# Side-chain changes in a minibinder against lipid A 3-O-deacylase

The target is lipid A 3-O-deacylase from Rhodobacterales.

Target sequence: MQIKPLLAALFLMTSPAVAGDLAPDYAVLPLASHHYGDWGEEDGDDFNEFNPGLMFTWAERAYGLNYTFGAYRDSRSDTSLHLSAAKMWDIGPQAQAGIVGAYIHSFGDGYTGFAPSLQVSYKSVFLNAATGYDDGIYGVISTGIIIPLGR

Starting binder: SEEELEARIRENEATADLIVDLYLAHVDDLDEIEAAADGLEGFIEFFGPDLSKVARRVLQQIVRRLREYLAAQQ

Backbone model:
Amino acid sequence: MQIKPLLAALFLMTSPAVAGDLAPDYAVLPLASHHYGDWGEEDGDDFNEFNPGLMFTWAERAYGLNYTFGAYRDSRSDTSLHLSAAKMWDIGPQAQAGIVGAYIHSFGDGYTGFAPSLQVSYKSVFLNAATGYDDGIYGVISTGIIIPLGR
Amino acid sequence: SEEELEARIRENEATADLIVDLYLAHVDDLDEIEAAADGLEGFIEFFGPDLSKVARRVLQQIVRRLREYLAAQQ
């Protein structure tokens, strides 16, 4: 993953020149994932579990949804783009839970896919779980850090 | 090769240090930083036996850096 473009994006998105509803509310730093269950017989793929990236969330925009866009190092060590919409509910002080629908595009093999998931967050940390079934239960648990970007 | 593997490990560790620097440059609420360290440590502890050695080491480095920062604020 290219670090310099991500740093530039963070500086630009926190710039005073970005204002109003165009300014993201959070930066999101995905960090790690763990794949569990039957991920198919693709020769016991060795998943990359350190997934650094930078994404930005525009909270409570169209339809009351959170929209997230960014890039990260995926489980095959390629760069993926992430675009998602989420409905999050407050479940306690500084805690939220909700559902996420995400489109992922890999620059490795050009793959594009959709993944629904469940997410919880508490202060600066989140946990995300995507689970599916295909001749067995399989899923991905992901975690990372949320940076409030002051308004 | 061994040198290529070590270079990848160092690159991941350098990325982790940059992430911590970036996070701490934008977050100064110690309760939030502590929650991040606790949450990442919990992830490592829960999945640790099954996590790759590289991912576990890099996440542990992130947690260690956050804990050191918190201790320095005492």
């Amino acid at each position: 993953m290219q670090i310099k473009p991500l740093l530039a994006a963070l500086f630009l998105m926190t710039s005073p020149a970005v204002a109003g509803d165009l300014a993201p509310d959070y930066a999101v730093l995905p960090l790690a994932s763990h794949h569990y269950g039957d991920w198919g017989e693709e020769d016991g793929d060795d998943f990359n579990e350190f997934n650094p990236g930078l994404m930005f969330t525009w909270a409570e925009r169209a339809y009351g949804l959170n929209y997230t866009f960014g890039a990260y190092r995926d489980s095959r060590s390629d760069t993926s783009l992430h675009l998602s919409a989420a409905k999050m509910w407050d479940i306690g002080p500084q805690a939220q839970a909700g559902i996420v629908g995400a489109y992922i595009h890999s620059f490795g093999d050009g793959y594009t896919g959709f993944a629904p998931s469940l997410q919880v967050s508490y202060k600066s940390v989140f946990l995300n779980a995507a689970t599916g079934y295909d001749d067995g239960i399989y899923g991905v648990i992901s975690t990372g850090i949320i940076i409030p970007l002051g308004r | 090769s061994e040198e290529e593997l070590e270079a990848r490990i160092r690159e991941n560790e350098a990325t982790a240090d940059l992430i911590v620097d970036l996070y701490l440059a934008h977050v100064d609420d110690l309760d939030e930083i502590e929650a991040a360290a606790d949450g990442l440590e919990g992830f490592i502890e829960f999945f640790g036996p099954d996590l790759s050695k590289v991912a576990r080491r890099v996440l542990q480095q992130i947690v260690r850096r956050l804990r050191e920062y918190l201790a320095a604020q005492q």

Every statement about binding, like every structure here, comes from prediction rather than measurement.

## N12M + A16I

Both changes fall in helix 1 of the binder, where N12 rests against target F50 and A16 only grazes it. The mutant is predicted to bind far more weakly than the start and is set aside. It has no reliable placement on the target, so contacts cannot explain the drop.

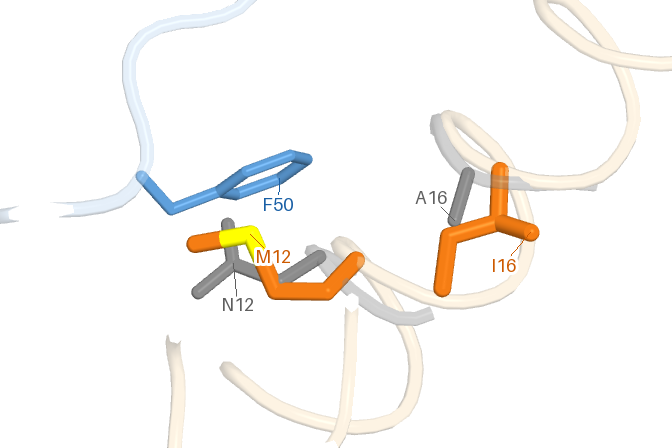
N12M + A16I near target F50, with old side chains in gray, new ones in orange and target residues in blue. These views use one predicted model apiece and draw its polar contacts as dashes; the discussion ignores those that don't recur across predictions.

## L18T + L40N + F43E

L18 in helix 1 touches target I3 and L7. In helix 2, L40 meets target L31 and I145, while F43 covers target A32, S33, L127, I141 and T143.

The modelled interaction gets much weaker, and the start remains the best design so far. No dependable complex emerges. Polar or charged groups probably suit this largely hydrophobic surface poorly, since burying them costs their contact with water.

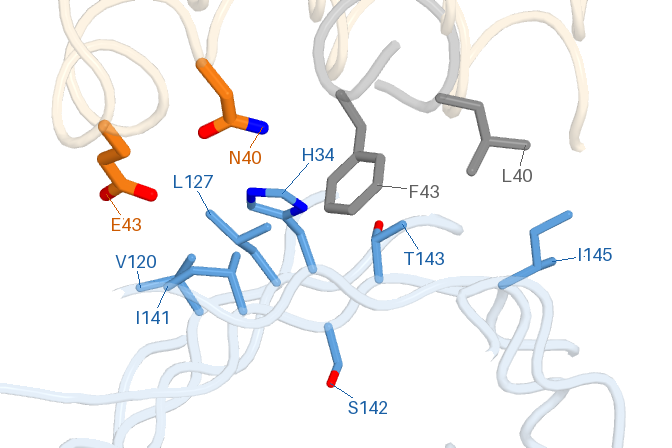
F43E and L40N overlaid on the earlier pose, among target H34, L127, I141, T143 and I145.

## N12Y + V58G

N12 in helix 1 and V58 in helix 3 both lie against target F50. This mutant ranks far better and becomes the best design so far.

Y12 keeps the contact with target F50 and adds a hydrogen bond to target N48, while G58 hardly reaches F50. Binder L59 also gains target L31. The tyrosine may anchor the target loop, or removing the valine may let helix 3 settle closer; the pair does not separate these effects.

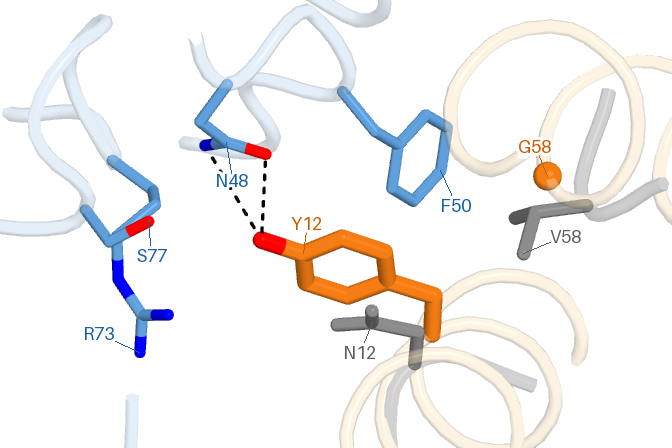
N12Y + V58G with target N48, F50, R73 and S77.

## I19V + F47M + L51R

I19 in helix 1 touches target L31, and binder F47 in helix 2 sits against target H34 and I141. L51, in the following loop, skims target S33 and H34. Predicted binding is stronger, and all three changes are carried forward.

V19 still meets target L31. M47 contacts target A32 and E49 and has a backbone hydrogen bond with target H34, while R51 hydrogen-bonds to the backbone of target H35. Binder F46 now leans on target H34 too. Flexible side chains may fit this fairly polar edge better than phenylalanine and leucine.

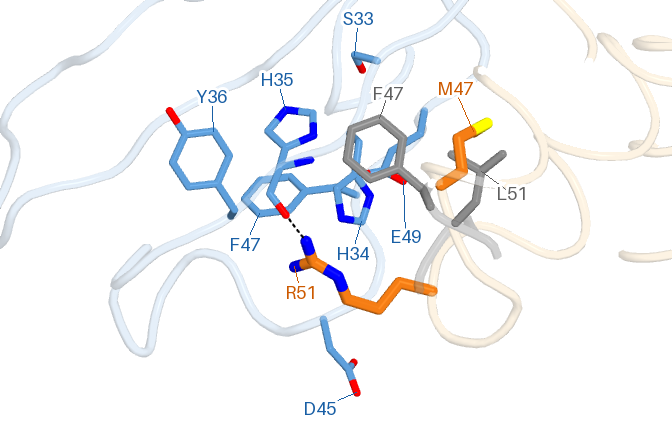
Binder changes F47M and L51R beside target S33, H34, H35 and E49.

## Y12I + E32Y

Y12 engages target N48 and F50, and E32 in helix 2 lies along target K123 and hydrogen-bonds to target S124. The mutant ranks about the same, so neither change is kept.

I12 retains target F50, and Y32 touches target Q94 and K123. Both of the old hydrogen bonds disappear, suggesting that they are dispensable or that new packing makes up for them.

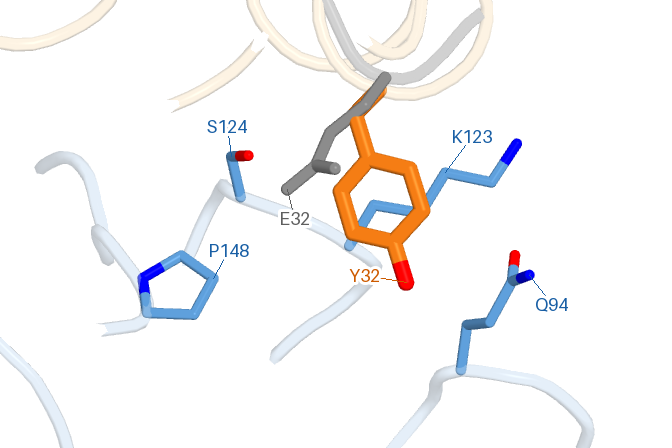
E32Y with target Q94, K123, S124 and P148.

## Y23L + D31E

Y23 in helix 1 hydrogen-bonds to target S124 and covers target I145 and I147. D31 in helix 2 just reaches target K123. The calculation disfavors this pair, and it is dropped.

L23 loses the hydrogen bond and only brushes the two isoleucines. E31 forms a salt bridge with target K123, which apparently cannot replace the reach and hydroxyl group of tyrosine.

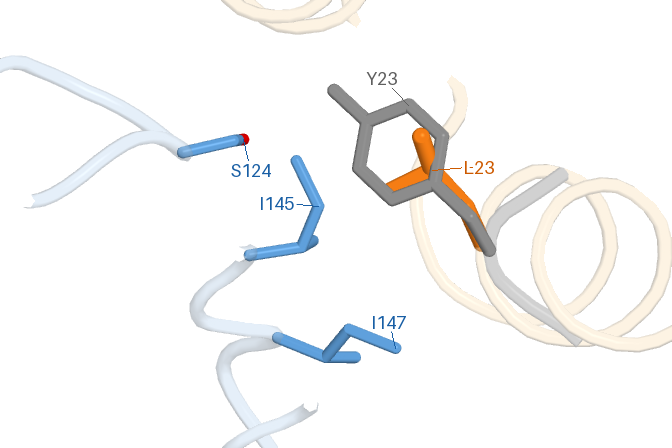
Y23L facing target S124, I145 and I147.

## Y12L + H26D + G58V

Y12 contacts target N48 and F50, H26 at the end of helix 1 touches target I147, and G58 sits at the fringe of target F50. Predicted binding is much weaker, leaving the best design so far unchanged.

The mutant cannot be placed with confidence. Restoring valine may crowd target F50, and aspartate may be unwelcome beside an isoleucine, but neither idea can be checked against contacts.

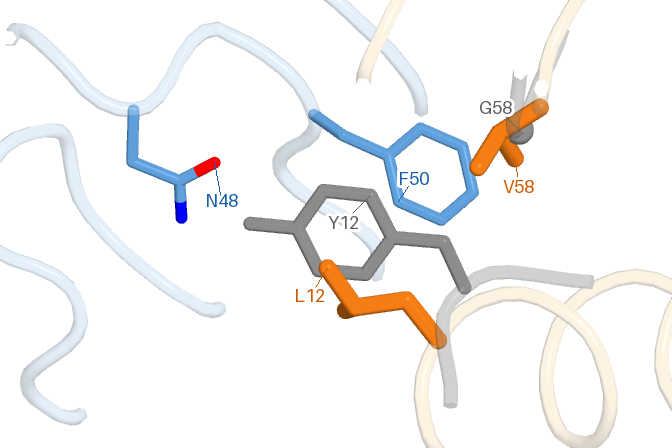
Y12L and G58V superimposed on the earlier pose near target N48 and F50.

## R8Y + A36V + G58D

R8 in helix 1 has no lasting target contact. A36 in helix 2 lightly touches target S124 and V125, as G58 does target F50. This combination ranks far worse and is discarded.

Y8 makes only glancing contacts, V36 fills in against target S124, V125 and I145, and D58 presses on target F50. Binder Y23 loses its hydrogen bond to target S124. A carboxylate against a hydrophobic ring is a plausible cost, as is crowding by V36.

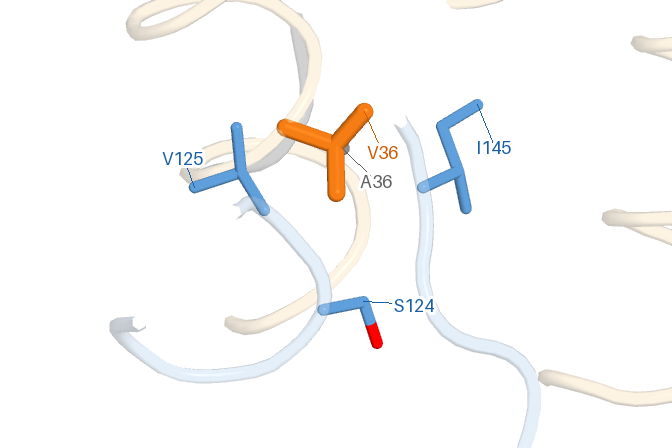
A36V beside target S124, V125 and I145.

## L22Y + L40S

L22 in helix 1 meets target L10, and L40 spans target L31 and I145. The mutant is strongly disfavored by the calculation and is not retained.

No trustworthy pose results. As with asparagine earlier, a small polar residue at position 40 probably leaves the hydrophobic strands poorly covered, although the bulkier Y22 could also contribute.

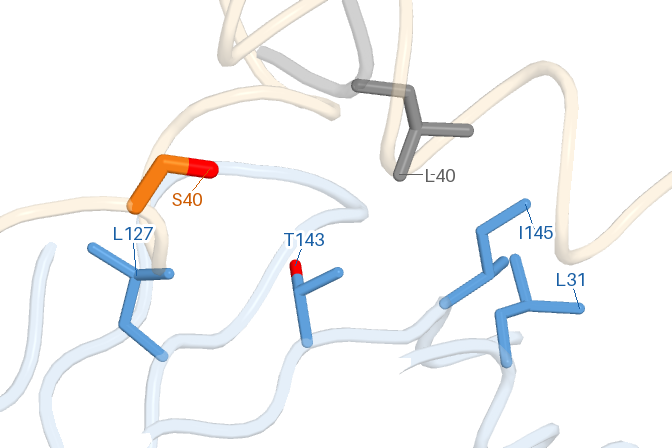
L40S laid over the earlier pose, with target L31, L127, T143 and I145.

## E11W + M47A + R51N

E11 in helix 1 scarcely touches target M1. M47 contacts target A32, H34 and E49, and R51 bonds to the backbone of target H35. Predicted binding is essentially unchanged, and the best design so far stands.

W11 lies against target F50 and R73, A47 touches target H34, and N51 only skims target S33 and E49. Methionine and arginine therefore seem replaceable, though the tryptophan may be offsetting their loss.

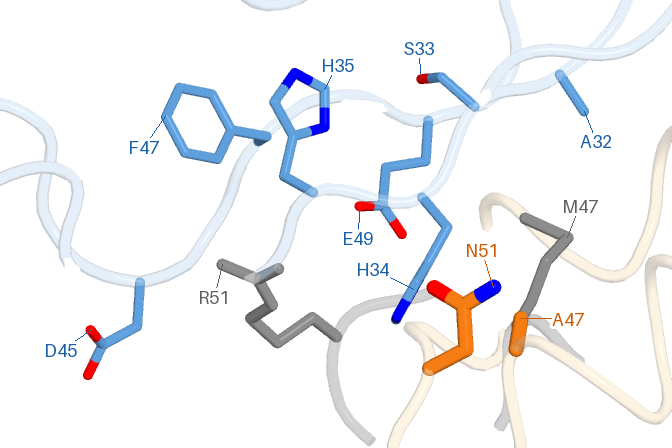
M47A and R51N near target A32, S33, H34, H35 and E49.

## R8E + M47F + R51L

R8 makes no steady contact, while M47 and R51, which hydrogen-bond with target H34 and H35, return to their starting identities. The modelled interaction gets weaker, so these changes are left behind.

E8 stays clear of the target. Binder F47 again meets target H34 and I141, L51 makes only faint contacts, and binder F46 loses target H34. This supports the idea that the phenylalanine and leucine pairing fits this edge less well.

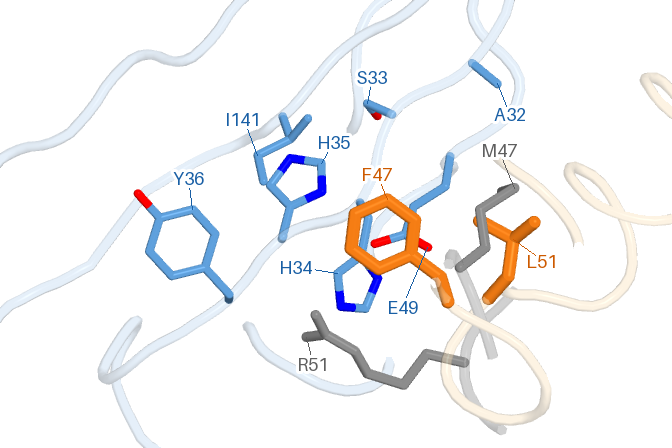
M47F and R51L with target S33, H34, H35, E49 and I141.

## L18E + E32D + R51L

L18 touches target I3, E32 engages target K123 and S124, and R51 reaches the backbone of target H35. The mutant is predicted to bind far more weakly and is rejected.

E18 puts a charge against target I3, the shorter D32 loses the hydrogen bond to target S124, and L51 rests on target E49. Binder F43 also slips off target I141 and S142. Mismatched polarity at positions 18 and 51 may add to the cost of that lost packing.

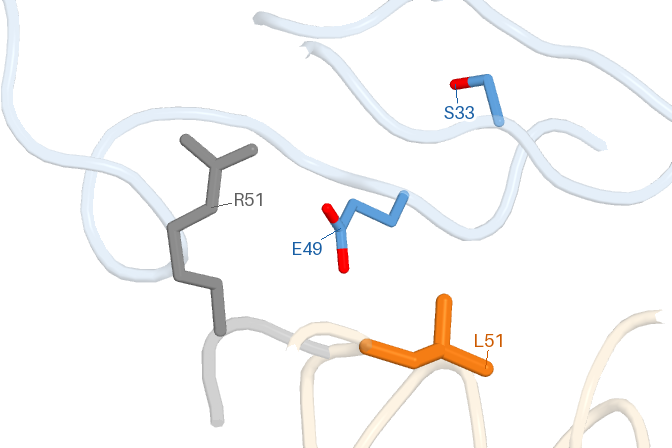
R51L near target S33 and E49, with the old binder overlaid on the new pose.

## Y12T + F46N + A55W

Y12 contacts target N48 and F50, F46 in helix 2 covers target H34 and I141, and A55 in helix 3 sits against target E49 and F50. The mutant ranks worse and goes no further.

T12 keeps only target F50, W55 has the same partners as alanine, and N46 loses steady contact altogether. Losing the aromatic ring at 46 is a likely cost, and tryptophan may be too large for position 55.

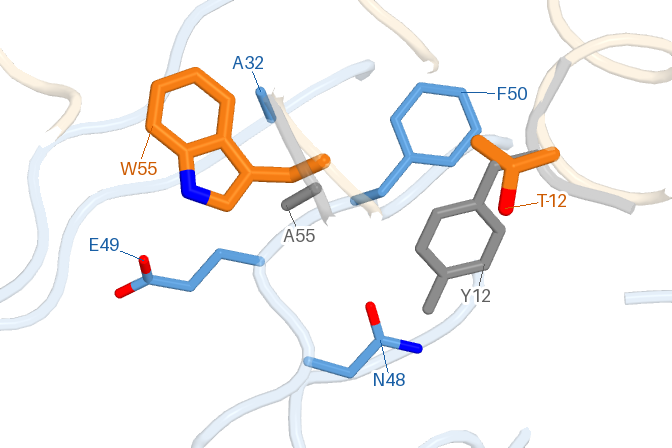
A55W and Y12T among target A32, N48, E49 and F50.

## Y23E + D31K

Y23 bridges target S124, I145 and I147, while D31 is at the margin of target K123. Predicted binding becomes much weaker, and neither change is adopted.

E23 hardly touches any of the tyrosine's partners, and K31 brings a like charge near target K123. Both replacements of Y23 thus lose packing. The larger drop here may reflect a carboxylate beside two isoleucines, repulsion between the lysines, or both.

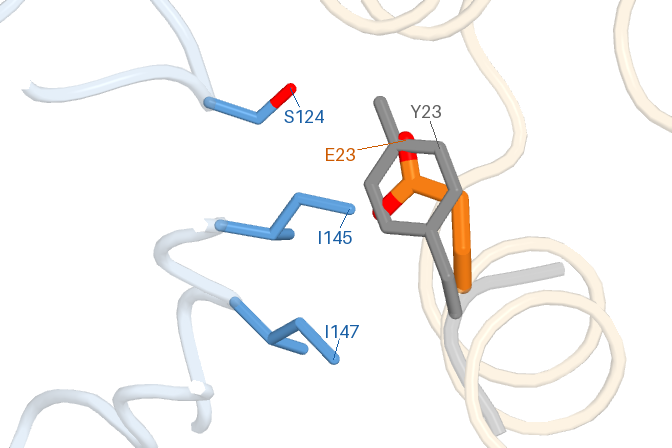
Y23E opposite target S124, I145 and I147.

## Y12A + V19I + G58A

Y12 holds target N48 and F50, V19 touches target L31, and G58 grazes target F50. The calculation shows no clear preference, so the best design so far stays.

A12 and A58 both contact target F50, and I19 keeps target L31. Tolerance of alanine at 12 suggests that the earlier gain from N12Y + V58G owes more to removing the original side chains than to the tyrosine's hydrogen bond.

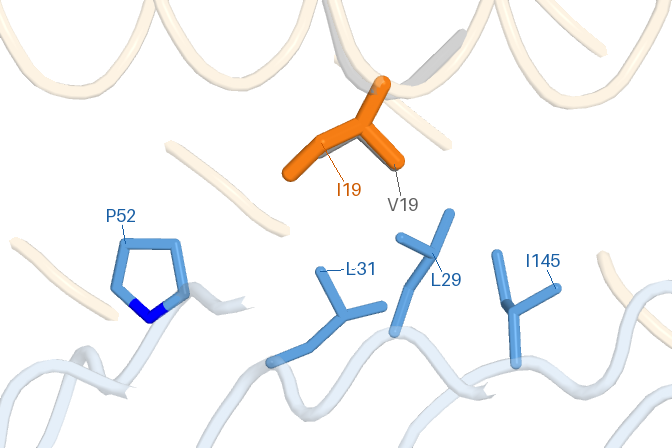
V19I with target L29, L31, P52 and I145.

## R8Y + G58F + L59V

R8 lies off the interface. In helix 3, G58 is just within reach of target F50, and L59 contacts target L31 and A32. This mutant is predicted to bind more weakly and is not kept.

Y8 finds no steady partner. F58 reaches target L31 and F50, but V59 loses L31 and only brushes target A32, and binder Y12 loses its bond to target N48. Bulk at 58 may disturb the fit, while valine at 59 seems too short.

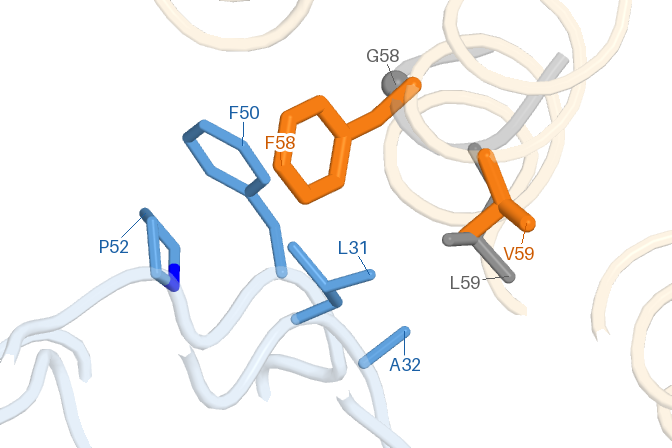
G58F and L59V against target L31, A32, F50 and P52.

## The final design

The overall best is N12Y + I19V + F47M + L51R + V58G. It ranks far better than the start, and its interface is predicted with confidence.

Final sequence: SEEELEARIREYEATADLVVDLYLAHVDDLDEIEAAADGLEGFIEFMGPDRSKVARRGLQQIVRRLREYLAAQQ

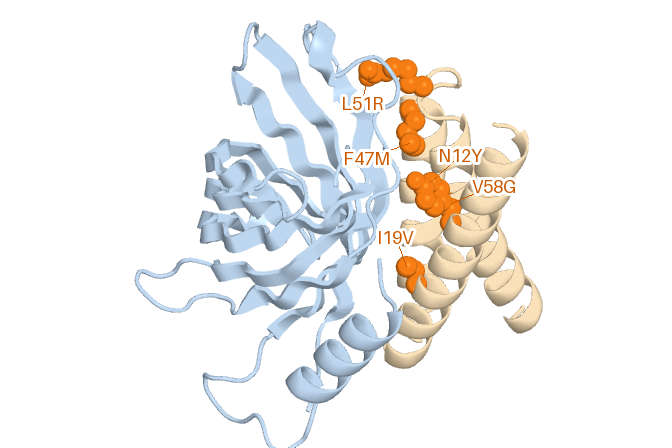
The whole final complex, with the target pale blue, the binder pale orange and side chains that differ from the start as orange spheres.

## What this target wants from a binder

The predictions favor hydrophobic cover over the target's strands. Binder V19, L40, L59 and I62 surround target L31, the rings of binder F43 and F46 meet target I141, and binder Y23 covers target I145 and I147 while bonding to S124. Binder L18 and L22 add nonpolar contact with the target's N-terminal helix.

Near target F50, the favored designs have glycine or alanine at binder position 58 and alanine at 55, whereas position 12 accepts tyrosine, isoleucine or alanine. Beside target H34 and H35, methionine at 47 with arginine at 51 is preferred to phenylalanine with leucine, and alanine with asparagine is tolerated alongside E11W.

Because the changes come in groups, each single-position preference is an inference. Taken together, the predictions argue against polar or charged residues at binder positions 18, 40, 43 and 46, against replacing Y23 or shortening L59, and against anything larger than alanine at 58.